A binder to this MoaD/ThiS family protein from Chitinophagaceae faced a chemically mixed site. Hydrophobic side chains on the target's strands lay beside a loop bearing charged lysines and a C-terminal tail ending in phenylalanine, serine and two glycines. One antibody Fv therefore had to complement nonpolar surface, positive charge and exposed backbone together.

Target sequence: MITVLFFGKLAEIAGAKAELQAVASTDELLEQLRLQYPALAAEKYIVAVDKKTITGNTSLTDHCTVALLPPFSGG

Starting Fv sequence: VH: QVQLVQSGAEVKKPGASVKVSCKASGYTFTDYYMHWVRQAPGQGLEWMGYIKPEDGETKYNEKFKGKATMTSDTSASTAYMELSSLRSDDTAVYYCARGGRDGYDALDYWGQGTTVTVSS VL: DIVMTQSPSTLSASVGDRVTITCKASQSVAFLLAWYQQKPGKAPKLLISNADNLQSGVPSRFSGSGSGTEFTLTISSLQPDDFATYFCQQYMSETFTFGQGTKLEIK

Predicted structure:
Amino acid sequence: MITVLFFGKLAEIAGAKAELQAVASTDELLEQLRLQYPALAAEKYIVAVDKKTITGNTSLTDHCTVALLPPFSGG
Amino acid sequence: QVQLVQSGAEVKKPGASVKVSCKASGYTFTDYYMHWVRQAPGQGLEWMGYIKPEDGETKYNEKFKGKATMTSDTSASTAYMELSSLRSDDTAVYYCARGGRDGYDALDYWGQGTTVTVSS
Amino acid sequence: DIVMTQSPSTLSASVGDRVTITCKASQSVAFLLAWYQQKPGKAPKLLISNADNLQSGVPSRFSGSGSGTEFTLTISSLQPDDFATYFCQQYMSETFTFGQGTKLEIK
């Protein structure tokens, strides 16, 4: 199982936490999340895997934690 | 090597303005947020705000809105913070500090600090 | 704003002691918590990012733990170079906030 944490306005869409079956990569995980929570497709977010932000497709291990964070908006 | 070099100490009268510079080197200036942090004598650290040099986006701590103006010159890899209408309680050390690419990062490199003294 | 409260404000200890500094957040900051060391007249230095990620060049006697609202910085065997002021800081919010600081003094 992979734990997904959602913060800020992303939590309003998906709740604070989701548990998903393990997938091999962040691209696969994000695809599953967009299917389960279609409103995420309209949102920008930053992905972190086990407390480390990533910029590209990243391998995942079983029992890892993935966080989705909204980008800074300024003001 | 990442380095942030700030302009020198300033002594100002109440009501004046001051502009502190922070020149970055050793990394791509436009890829990282730049933050400003204040430390009054004998006090803790206060976050003042950030600028995103890529597009000039700023966020100010509400306490410093109207007091501080943050800008950058990407061609010079330099961030600036201007303080207006100086008062004696603006006397402090002002630091620039590099944030992350995405905003959700700690402040990993700091300038040496610029002491601004406002004497009445 | 997310309020960060450190305890204690001042800590007296001897070389070789194990010391612990606590930081509490007024709301969850997840793992987005840093610890800084500051010596008099110098800029703060990042010790730990993301609650427990030790920065390069920082001695292994420093460690961080915690998540959500409660975090600790631990120095396992205090050295003379460690007498300084320590700050926690959250970056979960776009409005960053620091704890008030903990001054670690020689007993």

All structures and binding effects described here were predicted computationally, and none was measured. Binder residues are marked HC (heavy chain) or LC (light chain), unmarked residues belong to the target, and numbering is sequential along each chain. Each step edited the parent, meaning the highest-ranked design up to that point, and was compared with it.

## Step 1: LC 50 and 92

LC asparagine 50 to aspartate was paired with LC methionine 92 to tyrosine. The asparagine had hydrogen-bonded to the Lys51 backbone, and the methionine had rested against Phe7 and Leu69. Predicted affinity fell sharply. No reliable pose emerged, so an unsuitable carboxylate and a crowding ring were both possible causes.

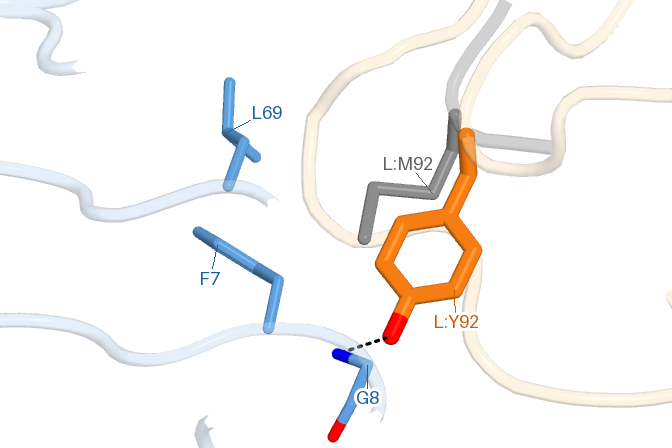
LC methionine 92 to tyrosine, with the old side chain gray, the new one orange, and target Phe7 and Leu69 blue. Throughout, dashed lines are the polar contacts of just the one model drawn; the description keeps to bonds found in a majority of the models.

## Step 2: HC 59

The edit HC lysine 59 to tyrosine replaced a side chain lying against Gly74. It was predicted to be neutral, and the parent was retained. Tyrosine made the same contact, suggesting that this position did not depend on a positive charge.

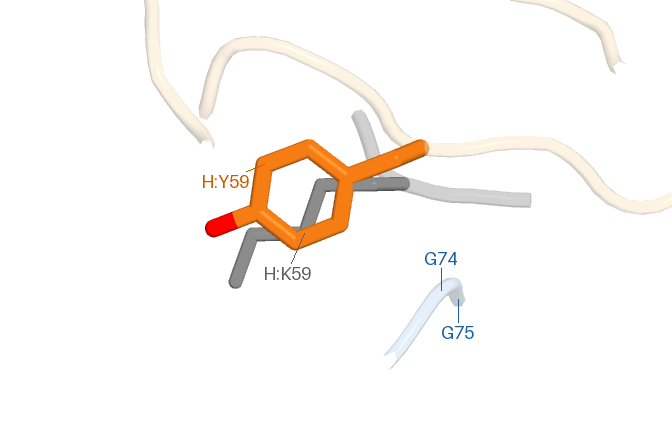
HC lysine 59 to tyrosine, beside target Gly74 and Gly75.

## Step 3: LC 50 and 96

LC asparagine 50 to aspartate, at the hydrogen bond to the Lys51 backbone, was combined with LC phenylalanine 96 to glutamate, at a contact with Phe72. The variant ranked lower. Its binding geometry was uncertain, although placing a charge against a nonpolar ring was one plausible cost.

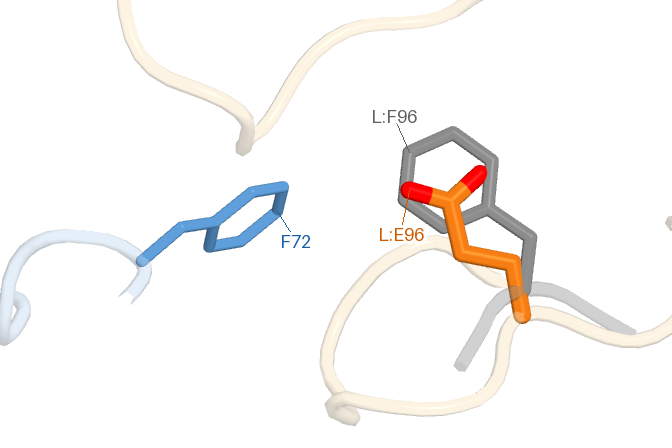
LC phenylalanine 96 to glutamate near target Phe72, with the variant superimposed on the parent's pose.

## Step 4: LC 31 and 92

LC phenylalanine 31 to glutamine replaced a ring touching Lys51, while LC methionine 92 to valine shortened a side chain reaching Phe7 and Leu69. A large decrease in predicted affinity followed. The complex could not be modelled with confidence, but either edit may have removed useful hydrophobic surface.

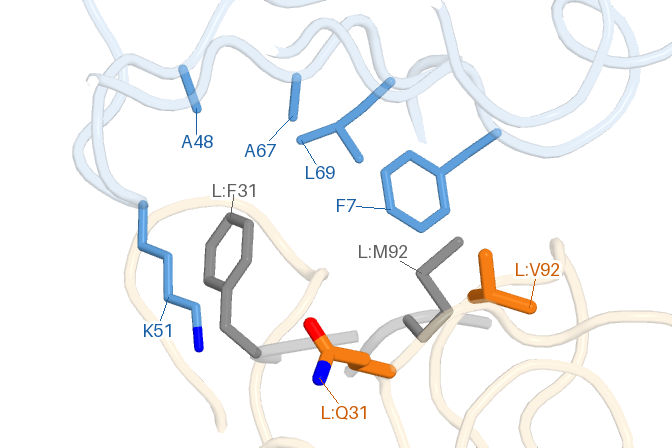
LC methionine 92 to valine and LC phenylalanine 31 to glutamine, with target Phe7, Lys51 and Leu69.

## Step 5: HC 102 and LC 96

HC aspartate 102 to arginine reversed a charge next to Ile46, and LC phenylalanine 96 to tyrosine added a hydroxyl to a ring contacting Phe72. The pair was predicted to be deleterious. Both edits added bulk, but without a dependable structure the cause remained unresolved.

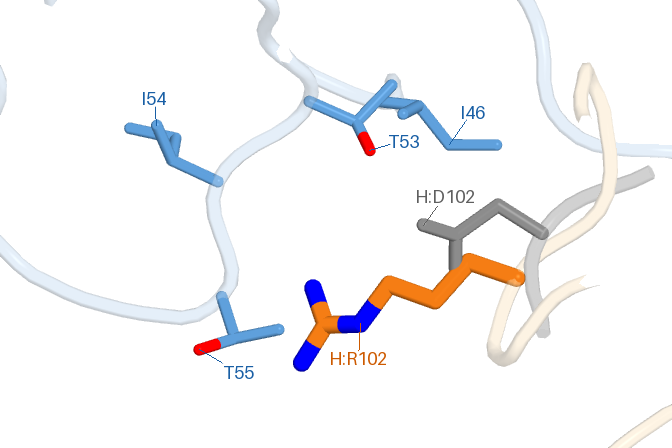
HC aspartate 102 to arginine, near target Ile46, Thr53 and Thr55.

## Step 6: LC 94

The sole edit was LC glutamate 94 to methionine. The glutamate had lain against Phe72 and Ser73, hydrogen-bonding to the Ser73 side chain and the backbone of Ser73 and Gly74. Predicted affinity decreased. No trustworthy pose was obtained, but a thioether accepts hydrogen bonds poorly and probably could not secure the tail as the carboxylate had.

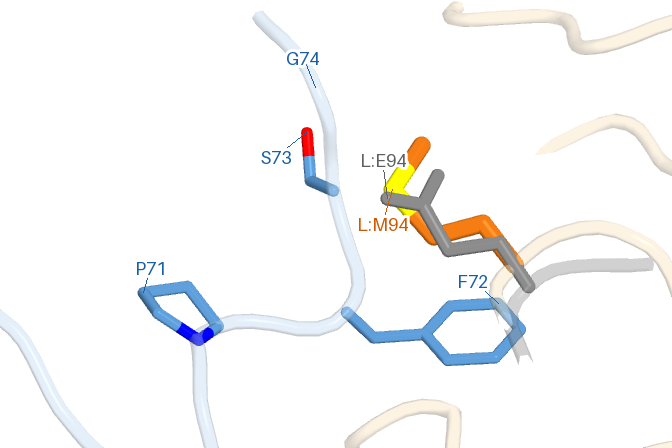
LC glutamate 94 to methionine, alongside target Phe72, Ser73 and Gly74.

## Step 7: LC 31 and 53

LC phenylalanine 31 to tryptophan was made together with LC asparagine 53 to aspartate. The phenylalanine had touched Lys51, whereas the asparagine had no persistent target contact. Predicted affinity rose sharply, and both edits were carried forward.

The tryptophan spanned Phe7, Lys51 and Ala67, while the aspartate only grazed Lys51 and Lys52. LC Asn50 now bonded to Lys51 through its own backbone instead of the lysine's, and LC Met92 lost contact with Leu69. Broader packing by the indole and attraction to the lysines may both have contributed.

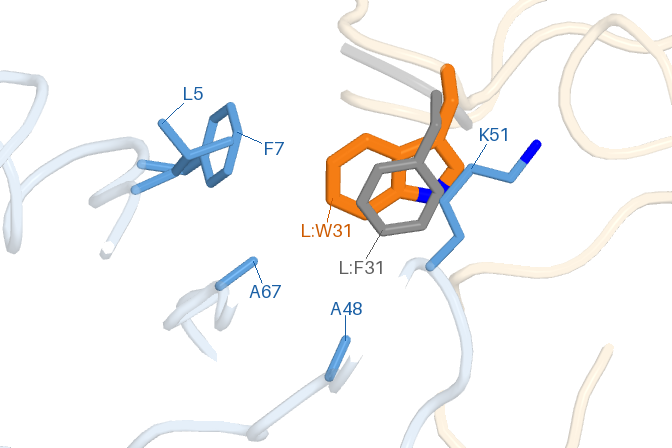
LC phenylalanine 31 to tryptophan, among target Phe7, Lys51 and Ala67.

## Step 8: HC 57

HC glutamate 57 to valine altered a residue that lay against Ser73 and Gly74 in the parent. This variant ranked higher and became the new parent. Valine made only glancing contact with those residues, while elsewhere LC Asp53 gained a salt bridge to Lys52. The local contacts did not explain the gain, though removing a partly buried charge may have helped.

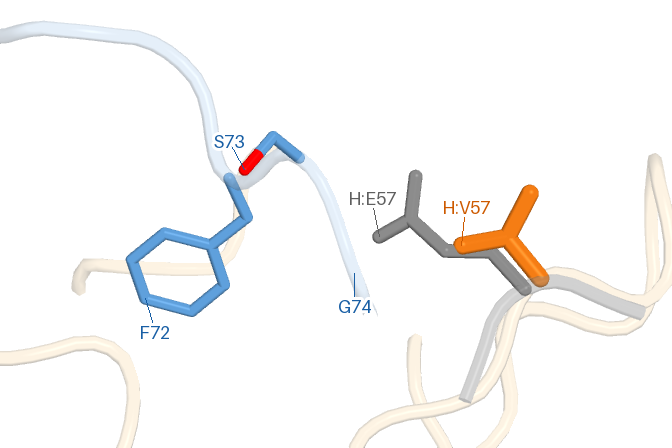
HC glutamate 57 to valine, beside target Ser73 and Gly74.

## Step 9: LC 31 and 53

LC tryptophan 31 to tyrosine changed the ring spanning Phe7, Lys51 and Ala67, and LC aspartate 53 to leucine changed the salt-bridge partner of Lys52. Predicted affinity fell. Tyrosine reached only Lys51 and leucine made no lasting contact, although LC Leu32 now met Phe7. Reduced packing, the missing ion pair or both were probably responsible.

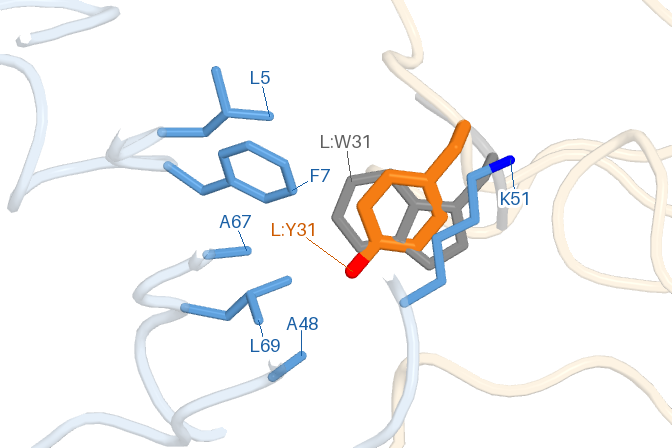
LC tryptophan 31 to tyrosine, with target Phe7, Lys51 and Ala67.

## Step 10: HC 50 and LC 52

HC tyrosine 50 to arginine accompanied LC aspartate 52 to proline. The tyrosine had contacted Phe72 and hydrogen-bonded to the Gly74 backbone, and the aspartate had formed a salt bridge with Lys51. The combination was predicted to be strongly deleterious.

Arginine kept only the Phe72 contact, and proline scarcely reached Lys51. HC Val57 settled against Gly74, but HC Tyr33, HC Thr58 and HC Lys59 all lost their hold on the tail. The penalty plausibly came from disturbing the tail and the lysine loop at once.

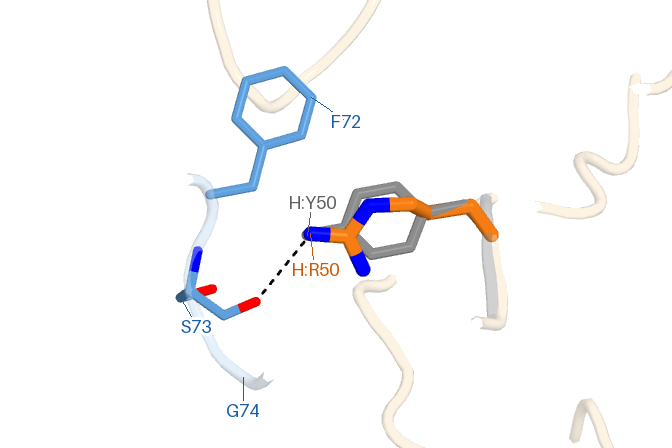
HC tyrosine 50 to arginine, near target Phe72 and Gly74.

## Step 11: HC 104 and LC 93

The edits were HC tyrosine 104 to phenylalanine and LC serine 93 to isoleucine. The tyrosine had nestled among Ile46, Leu69, Pro70 and Phe72, hydrogen-bonding to the Pro70 backbone, while the serine had merely brushed Phe72. The variant ranked far lower.

Phenylalanine lost both interactions with Pro70 but kept the others, and isoleucine lightly touched Pro70 and Phe72. HC Thr58, HC Lys59 and HC Lys65 released the tail, while new packing appeared at HC Val57, LC Trp31 and LC Leu32. Either the missing hydroxyl or the added bulk of isoleucine could have displaced the tail.

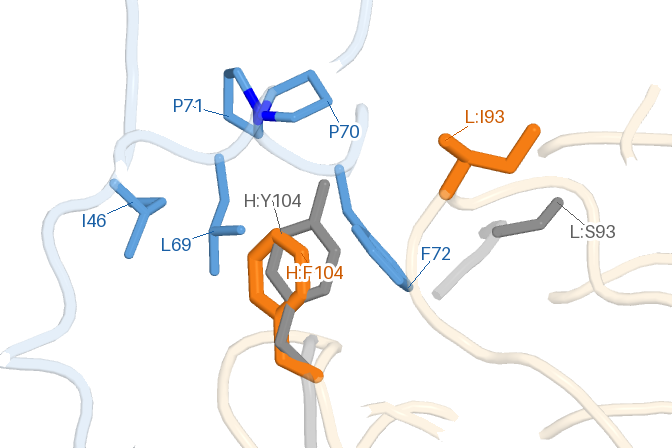
HC tyrosine 104 to phenylalanine and LC serine 93 to isoleucine, with target Ile46, Leu69, Pro70 and Phe72.

## Step 12: HC 104

HC tyrosine 104 to leucine, made alone, replaced the same ring that bridged Ile46 and Leu69 to Pro70 and Phe72. Predicted affinity decreased steeply, and the variant could not be placed reliably on the target. Since leucine lacks both the flat ring and the hydroxyl, hydrophobicity alone appeared insufficient here.

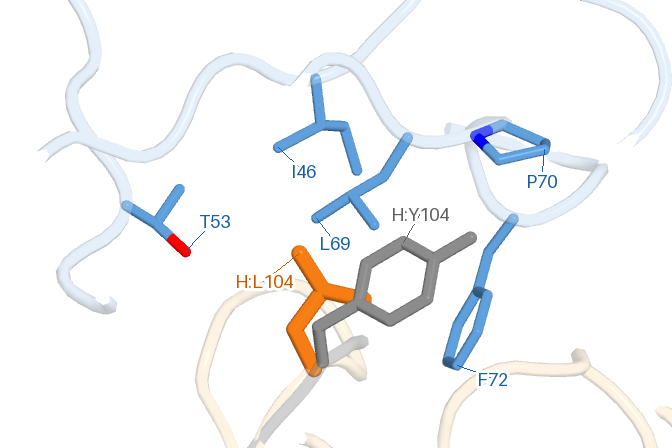
HC tyrosine 104 to leucine, among target Ile46, Leu69, Pro70 and Phe72.

## Step 13: HC 58 and LC 92

HC threonine 58 to asparagine, at a backbone-to-backbone hydrogen bond with Gly75, was joined by LC methionine 92 to isoleucine, at a contact with Phe7. Together they were predicted to be deleterious.

The backbone bond survived, and isoleucine touched both Phe7 and Leu69. LC Leu32 also reached Leu69, but LC Trp31 exchanged Phe7 for Ala48, and LC Asp53 lost its salt bridge. The branched isoleucine may have shifted its neighbours, although its effect was not isolated.

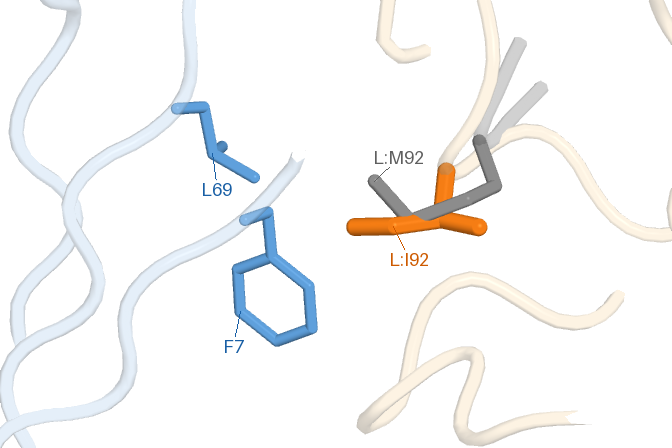
LC methionine 92 to isoleucine, beside target Phe7 and Leu69.

## Step 14: HC 50

HC tyrosine 50 to valine exchanged the residue that met Phe72 and bonded to the Gly74 backbone. The result was a large fall in predicted affinity. Valine still touched Phe72 but made no hydrogen bond, and the links from HC Lys65 to Gly75, HC Asp102 to Ile46 and LC Asp53 to Lys52 disappeared. A broad ring here probably helped seat the whole interface.

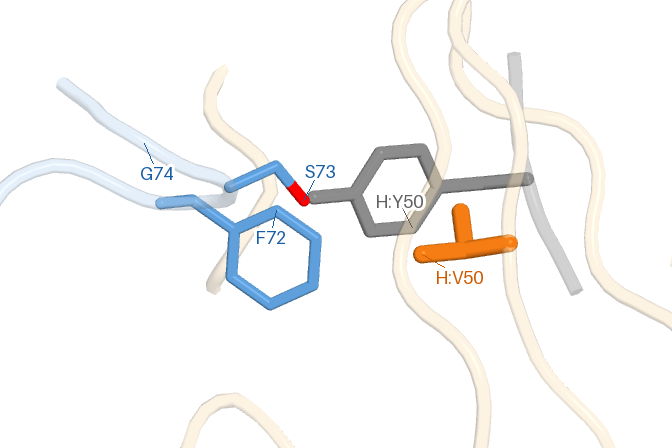
HC tyrosine 50 to valine, near target Phe72 and Gly74.

## Step 15: HC 102 and 104

HC aspartate 102 to glycine was coupled with HC tyrosine 104 to glycine. The aspartate had touched Ile46 and Thr53, hydrogen-bonding to the latter, and the tyrosine had engaged Ile46, Leu69, Pro70 and Phe72. This design ranked much lower and yielded no credible pose. Given step 12, losing the tyrosine might have sufficed, though the glycines could also have loosened the loop.

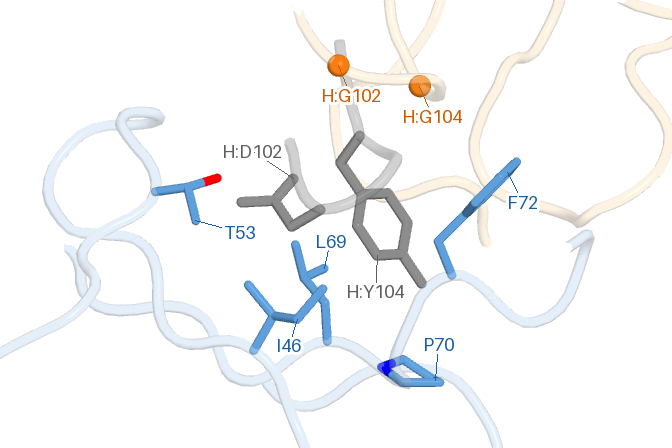
HC tyrosine 104 to glycine and HC aspartate 102 to glycine, with target Ile46, Thr53, Pro70 and Phe72.

## Step 16: HC 102 and LC 31

HC aspartate 102 to tyrosine altered the contact with Ile46 and Thr53, while LC tryptophan 31 to phenylalanine altered that with Phe7, Lys51 and Ala67. Predicted affinity decreased greatly.

Tyrosine lay against Ile46 and Thr55, leaving Thr53, and phenylalanine no longer reached Phe7. LC Asn50 gained packing against Lys51, but the salt bridge from LC Asp53 to Lys52 broke. Excess bulk at HC 102 and a smaller ring at LC 31 were both plausible causes.

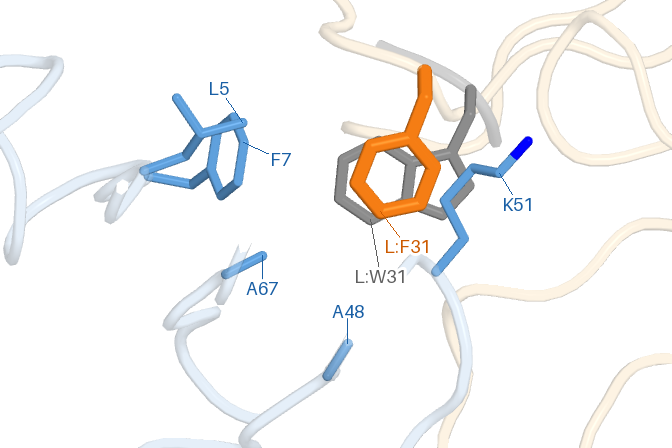
LC tryptophan 31 to phenylalanine, among target Phe7, Lys51 and Ala67.

## Step 17: HC 50 and 102

HC tyrosine 50 to tryptophan was combined with HC aspartate 102 to serine. The tyrosine had contacted Phe72 and bonded to the Gly74 backbone, and the aspartate had touched Ile46 and bonded to Thr53. The pair was predicted to be beneficial, and both edits were kept.

Tryptophan covered Phe72 and Gly74, and serine remained against Ile46 and Thr53, but neither retained its predecessor's hydrogen bond. A wider aromatic face, the removal of a charge beside Ile46, or both may have outweighed those losses.

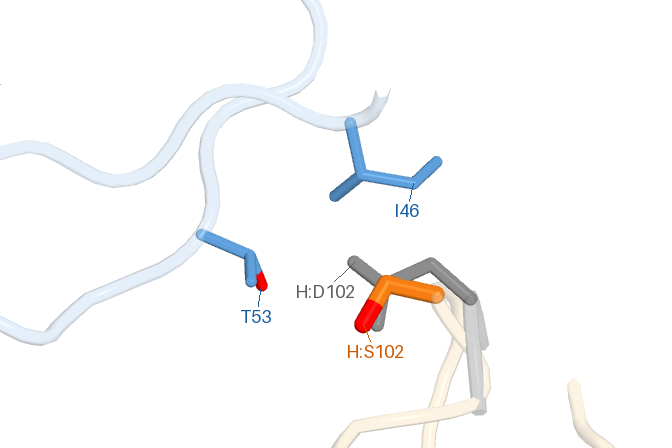
HC aspartate 102 to serine, beside target Ile46 and Thr53.

## The resulting design and the target's preferences

The design from step 17 was the best overall and ranked far higher than the start, from which it differed by HC Trp50, HC Val57, HC Ser102, LC Trp31 and LC Asp53. Its interface was predicted with confidence.

Final Fv sequence: VH: QVQLVQSGAEVKKPGASVKVSCKASGYTFTDYYMHWVRQAPGQGLEWMGWIKPEDGVTKYNEKFKGKATMTSDTSASTAYMELSSLRSDDTAVYYCARGGRSGYDALDYWGQGTTVTVSS VL: DIVMTQSPSTLSASVGDRVTITCKASQSVAWLLAWYQQKPGKAPKLLISNADDLQSGVPSRFSGSGSGTEFTLTISSLQPDDFATYFCQQYMSETFTFGQGTKLEIK

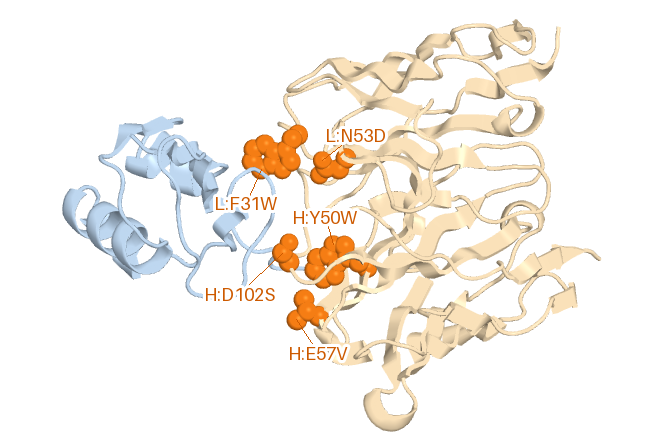
The final complex, with the target pale blue, the binder pale orange and side chains differing from the start shown as orange spheres.

Around the target's tail, the predictions favored aromatic packing supported by hydrogen bonds. HC Tyr33, HC Trp50, HC Tyr104 and LC Phe96 surrounded Phe72, while HC Thr58 and HC Lys65 held the Gly75 backbone. Single edits gave the clearest evidence, supporting a large ring at HC 50, tyrosine at HC 104 to link the strands to Pro70, glutamate at LC 94 to bond with Ser73 and Gly74, and valine over glutamate at HC 57. HC 59 accepted lysine or tyrosine.

Across the strands and lysine loop, where the remaining evidence came from paired edits, the predictions favored tryptophan at LC 31 and methionine at LC 92 against Phe7, asparagine at LC 50, aspartates at LC 52 and LC 53 facing Lys51 and Lys52, and a small polar residue at HC 102. They argued against shrinking the interface rings, putting charged residues in place of those around Phe72, and replacing the carboxylates that engaged the tail or the lysines with nonpolar side chains.